Client: The target is a cobalamin biosynthesis protein from an unclassified Spirulinaceae, possibly just one domain of it: MPSLSAVLWVGIGSQRGVAMSTLAASVQQCLQQHHLPIAVIAGLATLTSKANEPALLALSQAYGWPLLSFTAAELREIATPNPSVTVAGYTGTPSVAEAAALRAARRADPSSQLLIPKQIYRQPRSPYAVTLAIASTQRHAAGAEPSQA

The starting design is a 94-residue minibinder: SEWAKVDLEGLSKKEKKEKIEKLADKIVEENLGYAKFEFKNKETGEVIATVEIDANDFDFKDKEEEKKFISKILVEVAKKHPEATEIEVFRLDN

The two are predicted to dock like this:
Amino acid sequence: MPSLSAVLWVGIGSQRGVAMSTLAASVQQCLQQHHLPIAVIAGLATLTSKANEPALLALSQAYGWPLLSFTAAELREIATPNPSVTVAGYTGTPSVAEAAALRAARRADPSSQLLIPKQIYRQPRSPYAVTLAIASTQRHAAGAEPSQA
Amino acid sequence: SEWAKVDLEGLSKKEKKEKIEKLADKIVEENLGYAKFEFKNKETGEVIATVEIDANDFDFKDKEEEKKFISKILVEVAKKHPEATEIEVFRLDN
């Protein structure tokens, strides 16, 4: 059985007051939808101003995932494919989920890329949608075969 | 999927602002989250401008700040496109 390093950083955008169970279900759904094993998740990433949200702290503790945070200024430096606002004549703000995931992964490996661009999950028992993105550190062993599912 | 339509035809700038503010209130109270807004000519169906907002992907102190943010963007777009007679709102999901 090959030993997998934890290489995936999950960026999270959510509203205040979201339940931990809603976040957990959304992350699990994203992993299942994209055939990603939970064991390769290295941690969570979000805005510094959201890092004390009780649901995010609870998720971090429950799964043993470090929670990294970045200021809005730090995230503005990151180009993202799916900005938070798109308007003719109004410059969009980079996605928190995408930018935070990228910045977290690039902390360890500057060549890291988005693996899963912005995804939106809605759970039946929650009024809150959850925005997720996943970035991967780059590994030479993975380059011979692209199947990461 | 289409979530709402807002008729702007024949309204003053002030009346459009008031209607948009009410739309933003409803969006936030119902936790729409990720949405697309098409400013269009309701007679021809021509889409004049498109706005996409992912409210989950921002840092809002509270719902009031979120309402003001959404309203400000939509009012600014409405001011730029006074010929738009309708805003159609779509809930976006993956």

How does it sit?

Consultant: The binder's third strand pairs with the target's backbone at Ser84 and Thr86. The following loop, Asn56 to Phe60, lies against target residues including Ser14, Lys50 and Ser95, while the binder's tail reaches target Arg122. All structures and outcomes here come from calculation, not experiment.

Client: Each round mutates the binder and is compared with the parent sequence, the best so far. First is Asp54 to Ile. The aspartate pairs with target Ser84, salt-bridges to Lys118 and hydrogen-bonds to Thr131. Is the mutation worth keeping?

Consultant: No, predicted binding declines, and no reliable pose emerges. Isoleucine's side chain can make neither polar bond, which probably explains it.

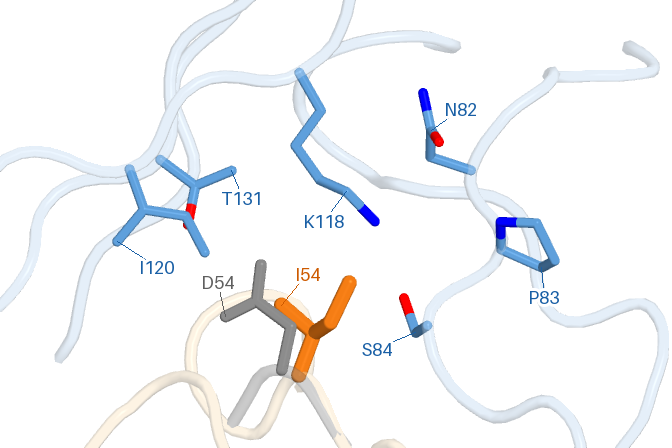
Asp54 to Ile near target Ser84, Lys118 and Thr131, with the old side chain gray, the new one orange and target residues blue. These views use one predicted model apiece and draw its polar contacts as dashes; a bond that most other predictions lack is treated as absent in the text.

Client: Suppose Asn56 to Glu and Asn94 to Gln are introduced. Asn56 bonds to target Ser14, Lys50 and Ala129, and Asn94 to Gln119. What happens?

Consultant: Binding would probably weaken, and the model finds no convincing placement. The longer, charged glutamate may fit poorly, though either mutation could be responsible.

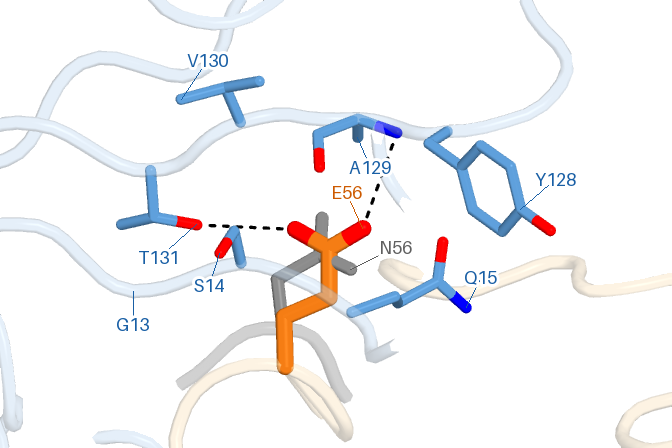
Asn56 to Glu near target Ser14, Gln15 and Ala129.

Client: Asp57 bonds to target Ser84, Ser95 and the backbone of Val96 and Ala97, and salt-bridges to Lys118. Is Asp57 to Arg a gain-of-binding variant?

Consultant: No, predicted binding drops sharply, with no dependable pose. A site offering backbone amides and a lysine likely suits a small anion far better than a long cation.

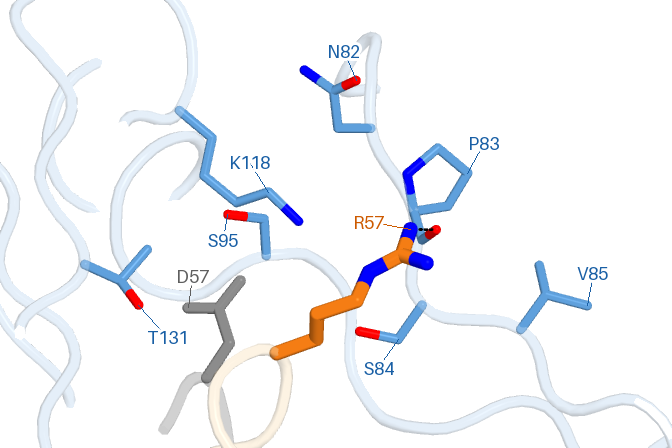
Asp57 to Arg near target Ser84, Ser95 and Lys118.

Client: What happens to affinity with Lys61 to Gln and Glu66 to Leu? The originals only graze target Arg16 and Gln15, respectively.

Consultant: Predicted affinity holds steady. The replacements are just as peripheral, which may be why. The parent sequence stays.

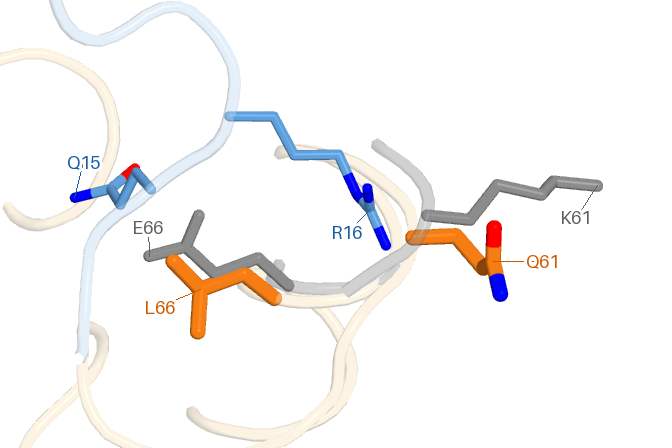
Lys61 to Gln and Glu66 to Leu near target Gln15 and Arg16.

Client: Phe58 rests against target Ser84, Val85 and Thr93, and Asn94 against Gln119 and Ile120. Would Phe58 to His with Asn94 to Asp be worth adopting?

Consultant: Yes, predicted binding improves, and both enter the parent sequence. His58 hydrogen-bonds to target Ser84 while still touching Thr93, and Asp94 salt-bridges to Arg122. Either polar match could account for the gain.

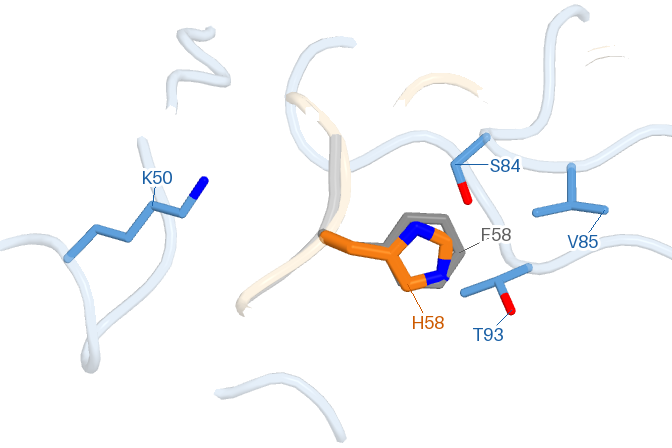
Phe58 to His near target Ser84, Val85 and Thr93.

Client: Suppose we make Ile53 to Gly and Asn56 to Ile. Ile53 packs against target Val85, and Asn56 bonds to the backbone of Ser14 and Ala129.

Consultant: Binding would probably weaken greatly, and no credible pose appears. Glycine removes packing and may loosen the strand, while isoleucine lacks asparagine's amide. Their effects can't be separated.

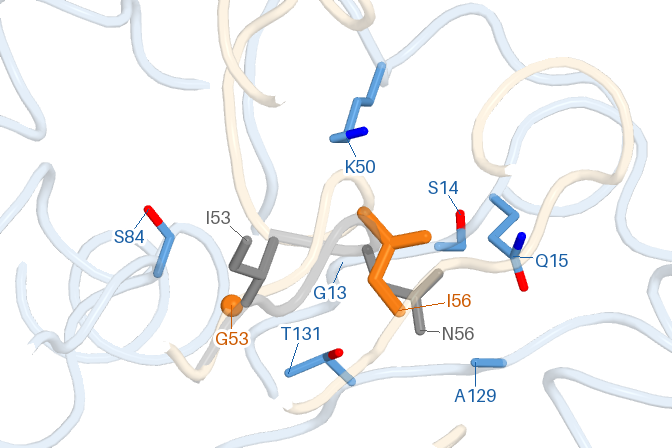
Ile53 to Gly and Asn56 to Ile near target Ser14, Ser84 and Ala129.

Client: Ala49 has no lasting contact with the target. Should Ala49 to Glu count as a gain?

Consultant: Yes, it gains predicted binding and is carried forward. Glutamate lies against target Val87 and hydrogen-bonds to the Ala88 backbone, so its reach seems to extend the interface.

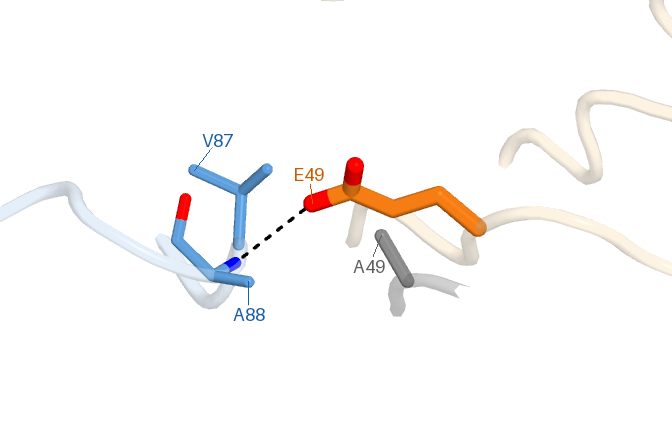
Ala49 to Glu near target Val87 and Ala88.

Client: Glu52 pairs with target Thr86 through the backbone, and Lys80 bonds to the Ala88 backbone. How does affinity respond to Glu52 to Asp with Lys80 to Met?

Consultant: Computed affinity barely moves, so neither is kept. Asp52 preserves the pairing. Met80 loses the bond, which suggests it is dispensable.

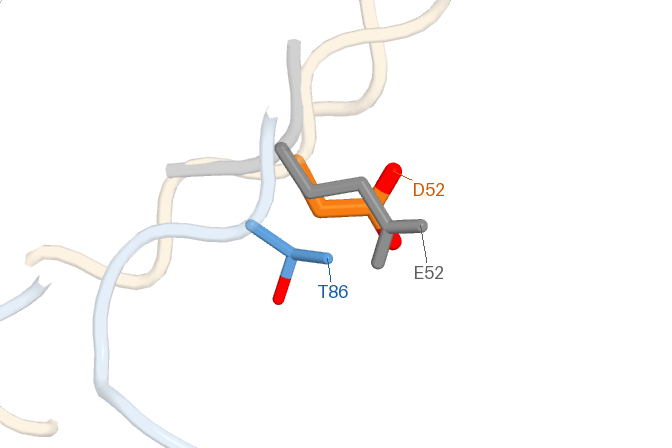
Glu52 to Asp beside target Thr86.

Client: Would Asp57 to Ile with Lys80 to Ile be worth keeping? Asp57 holds target Ser95, Val96, Ala97 and Lys118, and Lys80 reaches Ala88.

Consultant: No, predicted binding declines steeply, leaving no trustworthy pose. Since methionine was tolerated at 80, losing the carboxylate at 57 is the likelier cause.

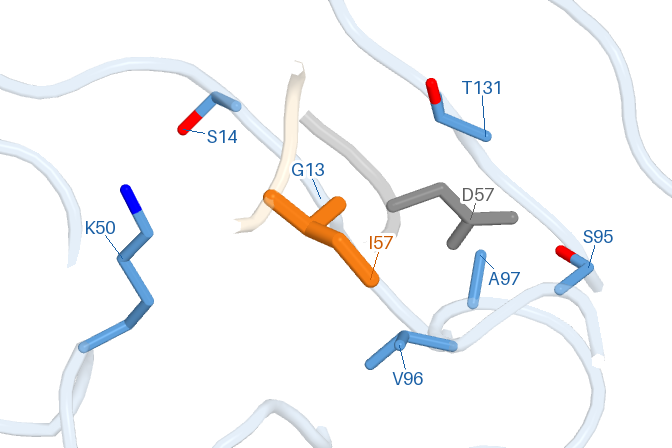
Asp57 to Ile near target Ser95, Val96 and Ala97.

Client: Suppose Asp54, with its bonds to target Ser84, Lys118 and Thr131, becomes Ser. What then?

Consultant: Binding would probably weaken. Serine keeps the backbone pairing and hydrogen-bonds to Lys118, but gives up the salt bridge and the Thr131 bond. Polarity alone appears insufficient here.

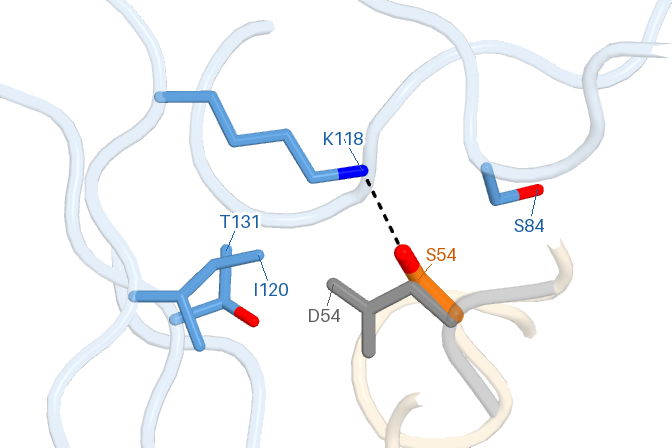
Asp54 to Ser near target Ser84, Lys118 and Thr131.

Client: Is Gly33 to Phe with Asp57 to His a gain? Gly33's backbone bonds to target Gln15, and Asp57 engages Ser95 through Ala97, plus Lys118.

Consultant: No, it loses predicted binding. Phe33 contacts target Gln15, Tyr128 and Ala129. His57 keeps bonds to Ser95 and Val96 but not Ala97 or Lys118, again hinting that the negative charge matters, though Phe33 may share the blame.

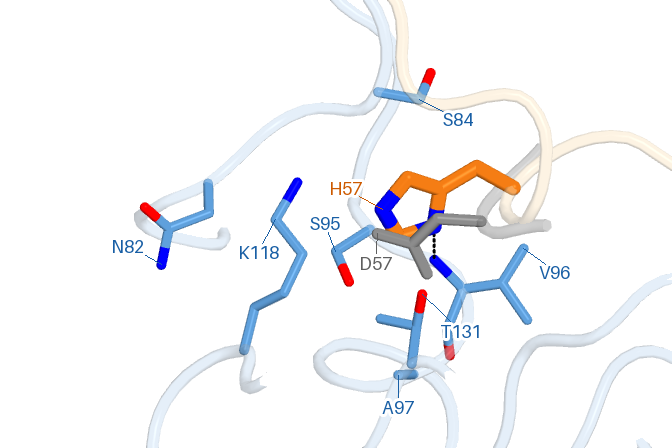
Asp57 to His near target Ser95, Val96, Ala97 and Lys118.

Client: What happens to affinity with Glu49 to Arg and Asn56 to Phe? Glu49 touches target Val87 and Ala88, and Asn56 bonds to the Gln15 and Ala129 backbone.

Consultant: Predicted affinity falls. Arg49 retains glutamate's contacts, whereas Phe56 lies against Ser14 and Gln15 without those bonds, making it the stronger suspect.

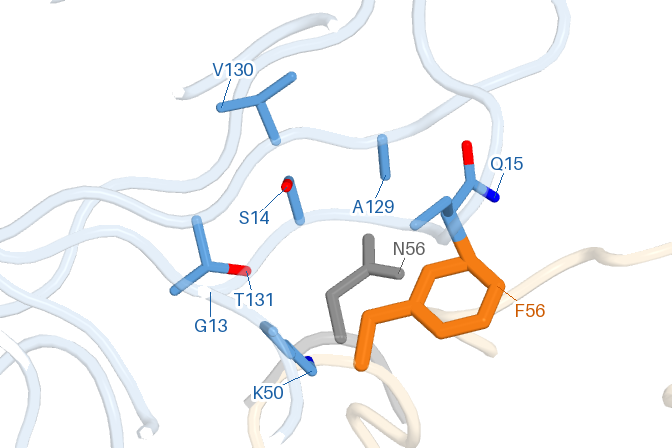
Asn56 to Phe near target Ser14, Gln15 and Ala129.

Client: Would Glu52 to Met, at the backbone pairing with target Thr86, be worth adopting?

Consultant: No, modelled binding declines. Methionine keeps the pairing and adds packing on Thr86, so its own contacts don't explain the result. Binder residues 54, 57 and 58 do each lose some contact.

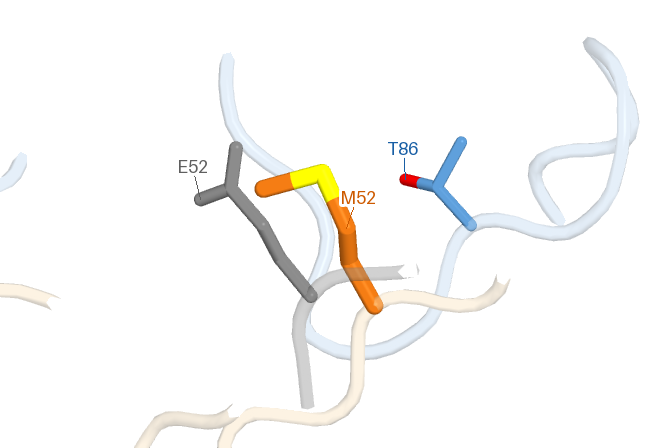
Glu52 to Met beside target Thr86.

Client: Suppose Phe37 to Tyr and Leu92 to Pro come in. Phe37 makes no regular target contact, while Leu92 lies along target Ile120, Tyr121 and Arg122.

Consultant: Binding would likely improve greatly, and both join the parent sequence. Pro92 keeps a backbone bond to Arg122 and packs against Ile120, Arg122 and Ala129, perhaps stiffening the tail in a useful shape. Tyr37 stays off the interface but could help indirectly.

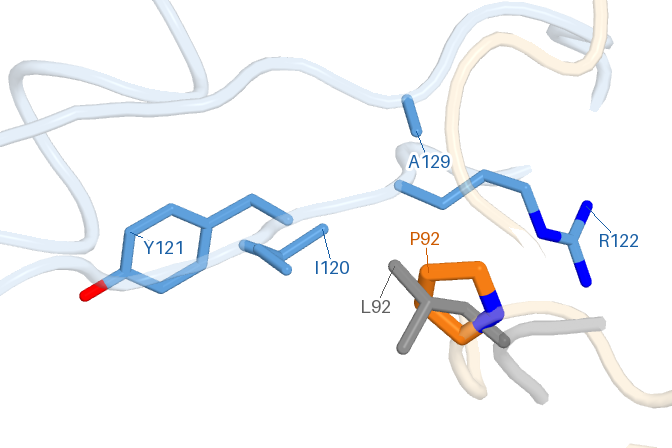
Leu92 to Pro near target Ile120, Arg122 and Ala129.

Client: Lys14 has no steady target contact, and Leu32 brushes target Gln15, Pro127 and Ala129. Is Lys14 to Glu with Leu32 to Ala a gain?

Consultant: No, it loses predicted binding. Glu14 remains uninvolved, and Ala32 gains a backbone bond to Ala129 while binder Pro92 loses its packing there. The contacts give no clear cause.

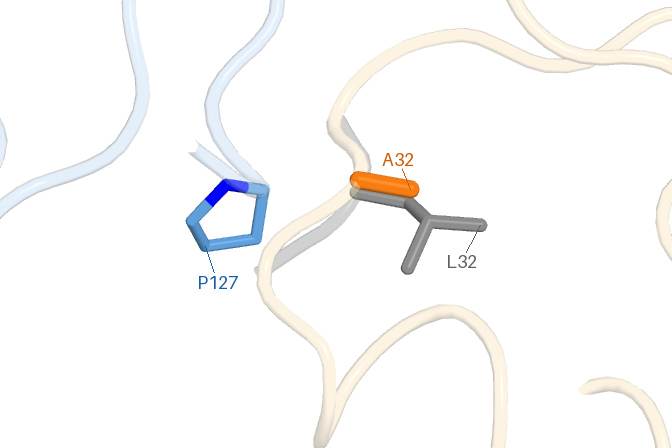
Leu32 to Ala near target Pro127.

Client: What do Gly33 to Leu and His58 to Leu do to affinity? Gly33 skims target Gln15, and His58 hydrogen-bonds to Ser84 and Thr93.

Consultant: Predicted affinity falls sharply. Leu33 presses on Gln15, and Leu58 touches Ser84 and Thr93 without bonding to them. Binder Asn56 and Asp57 also lose contacts. Lost polarity at 58 or crowding at 33 could be responsible.

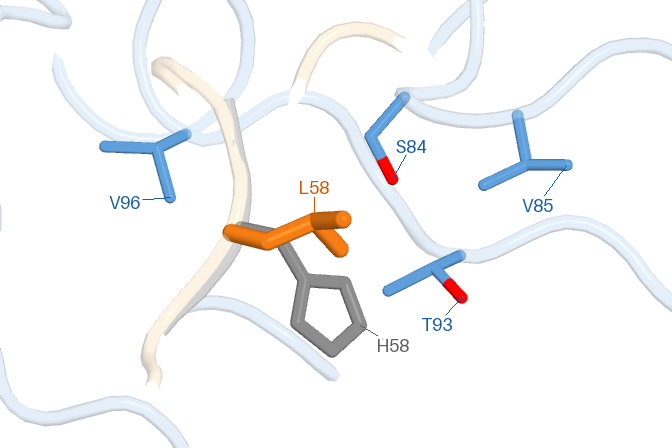
His58 to Leu near target Ser84 and Thr93.

Client: Would Leu32 to Pro with Asn56 to Leu be worth keeping? Leu32 lightly touches target Gln15, Pro127 and Ala129, and Asn56 bonds to Gln15 and Ala129.

Consultant: No, predicted binding declines greatly. Pro32 only grazes Ala129, and Leu56 packs against Ser14, Gln15, Ala129 and Val130. That packing probably can't replace the amide's bonds, though proline may also distort its loop.

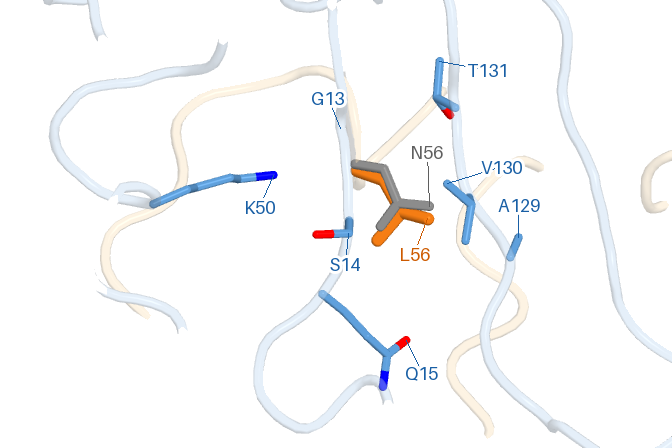
Asn56 to Leu near target Ser14, Gln15, Ala129 and Val130.

Client: Which design comes out best overall?

Consultant: The one carrying Phe37 to Tyr, Ala49 to Glu, Phe58 to His, Leu92 to Pro and Asn94 to Asp. It is predicted to bind far better than the start, with a confidently modelled interface: SEWAKVDLEGLSKKEKKEKIEKLADKIVEENLGYAKYEFKNKETGEVIETVEIDANDHDFKDKEEEKKFISKILVEVAKKHPEATEIEVFRPDD

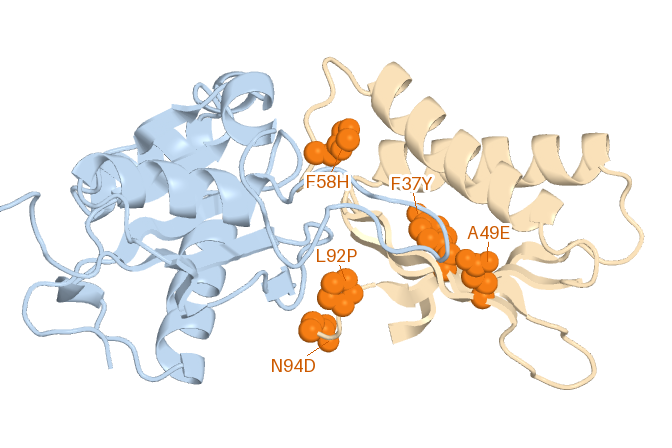
The final complex, with the target pale blue, the binder pale orange and the side chains that differ from the start as orange spheres.

Client: So what does this target want from a binder?

Consultant: The predictions favor a strand paired with target Ser84 and Thr86, supported by hydrophobic binder residues 51, 53, 69 and 73 against target Val85 and Val87. Beside it they favor compact polar side chains: Asp54 for target Lys118 and Thr131, Asp57 for Lys118 and Ser95 through Ala97, and Asn56 for Gln15 and Ala129. Glu49 helps by reaching target Ala88. His58 near target Ser84 and Thr93, and Pro92 and Asp94 near Arg122, also look favorable, although each arrives with another mutation.

They disfavor giving up the aspartates at 54 and 57, or methionine at 52. Every replacement of Asn56, Leu32 or Gly33 also fares worse, though always in a pair. Above all, avoid trading the central loop's hydrogen bonds and charge for hydrophobic bulk.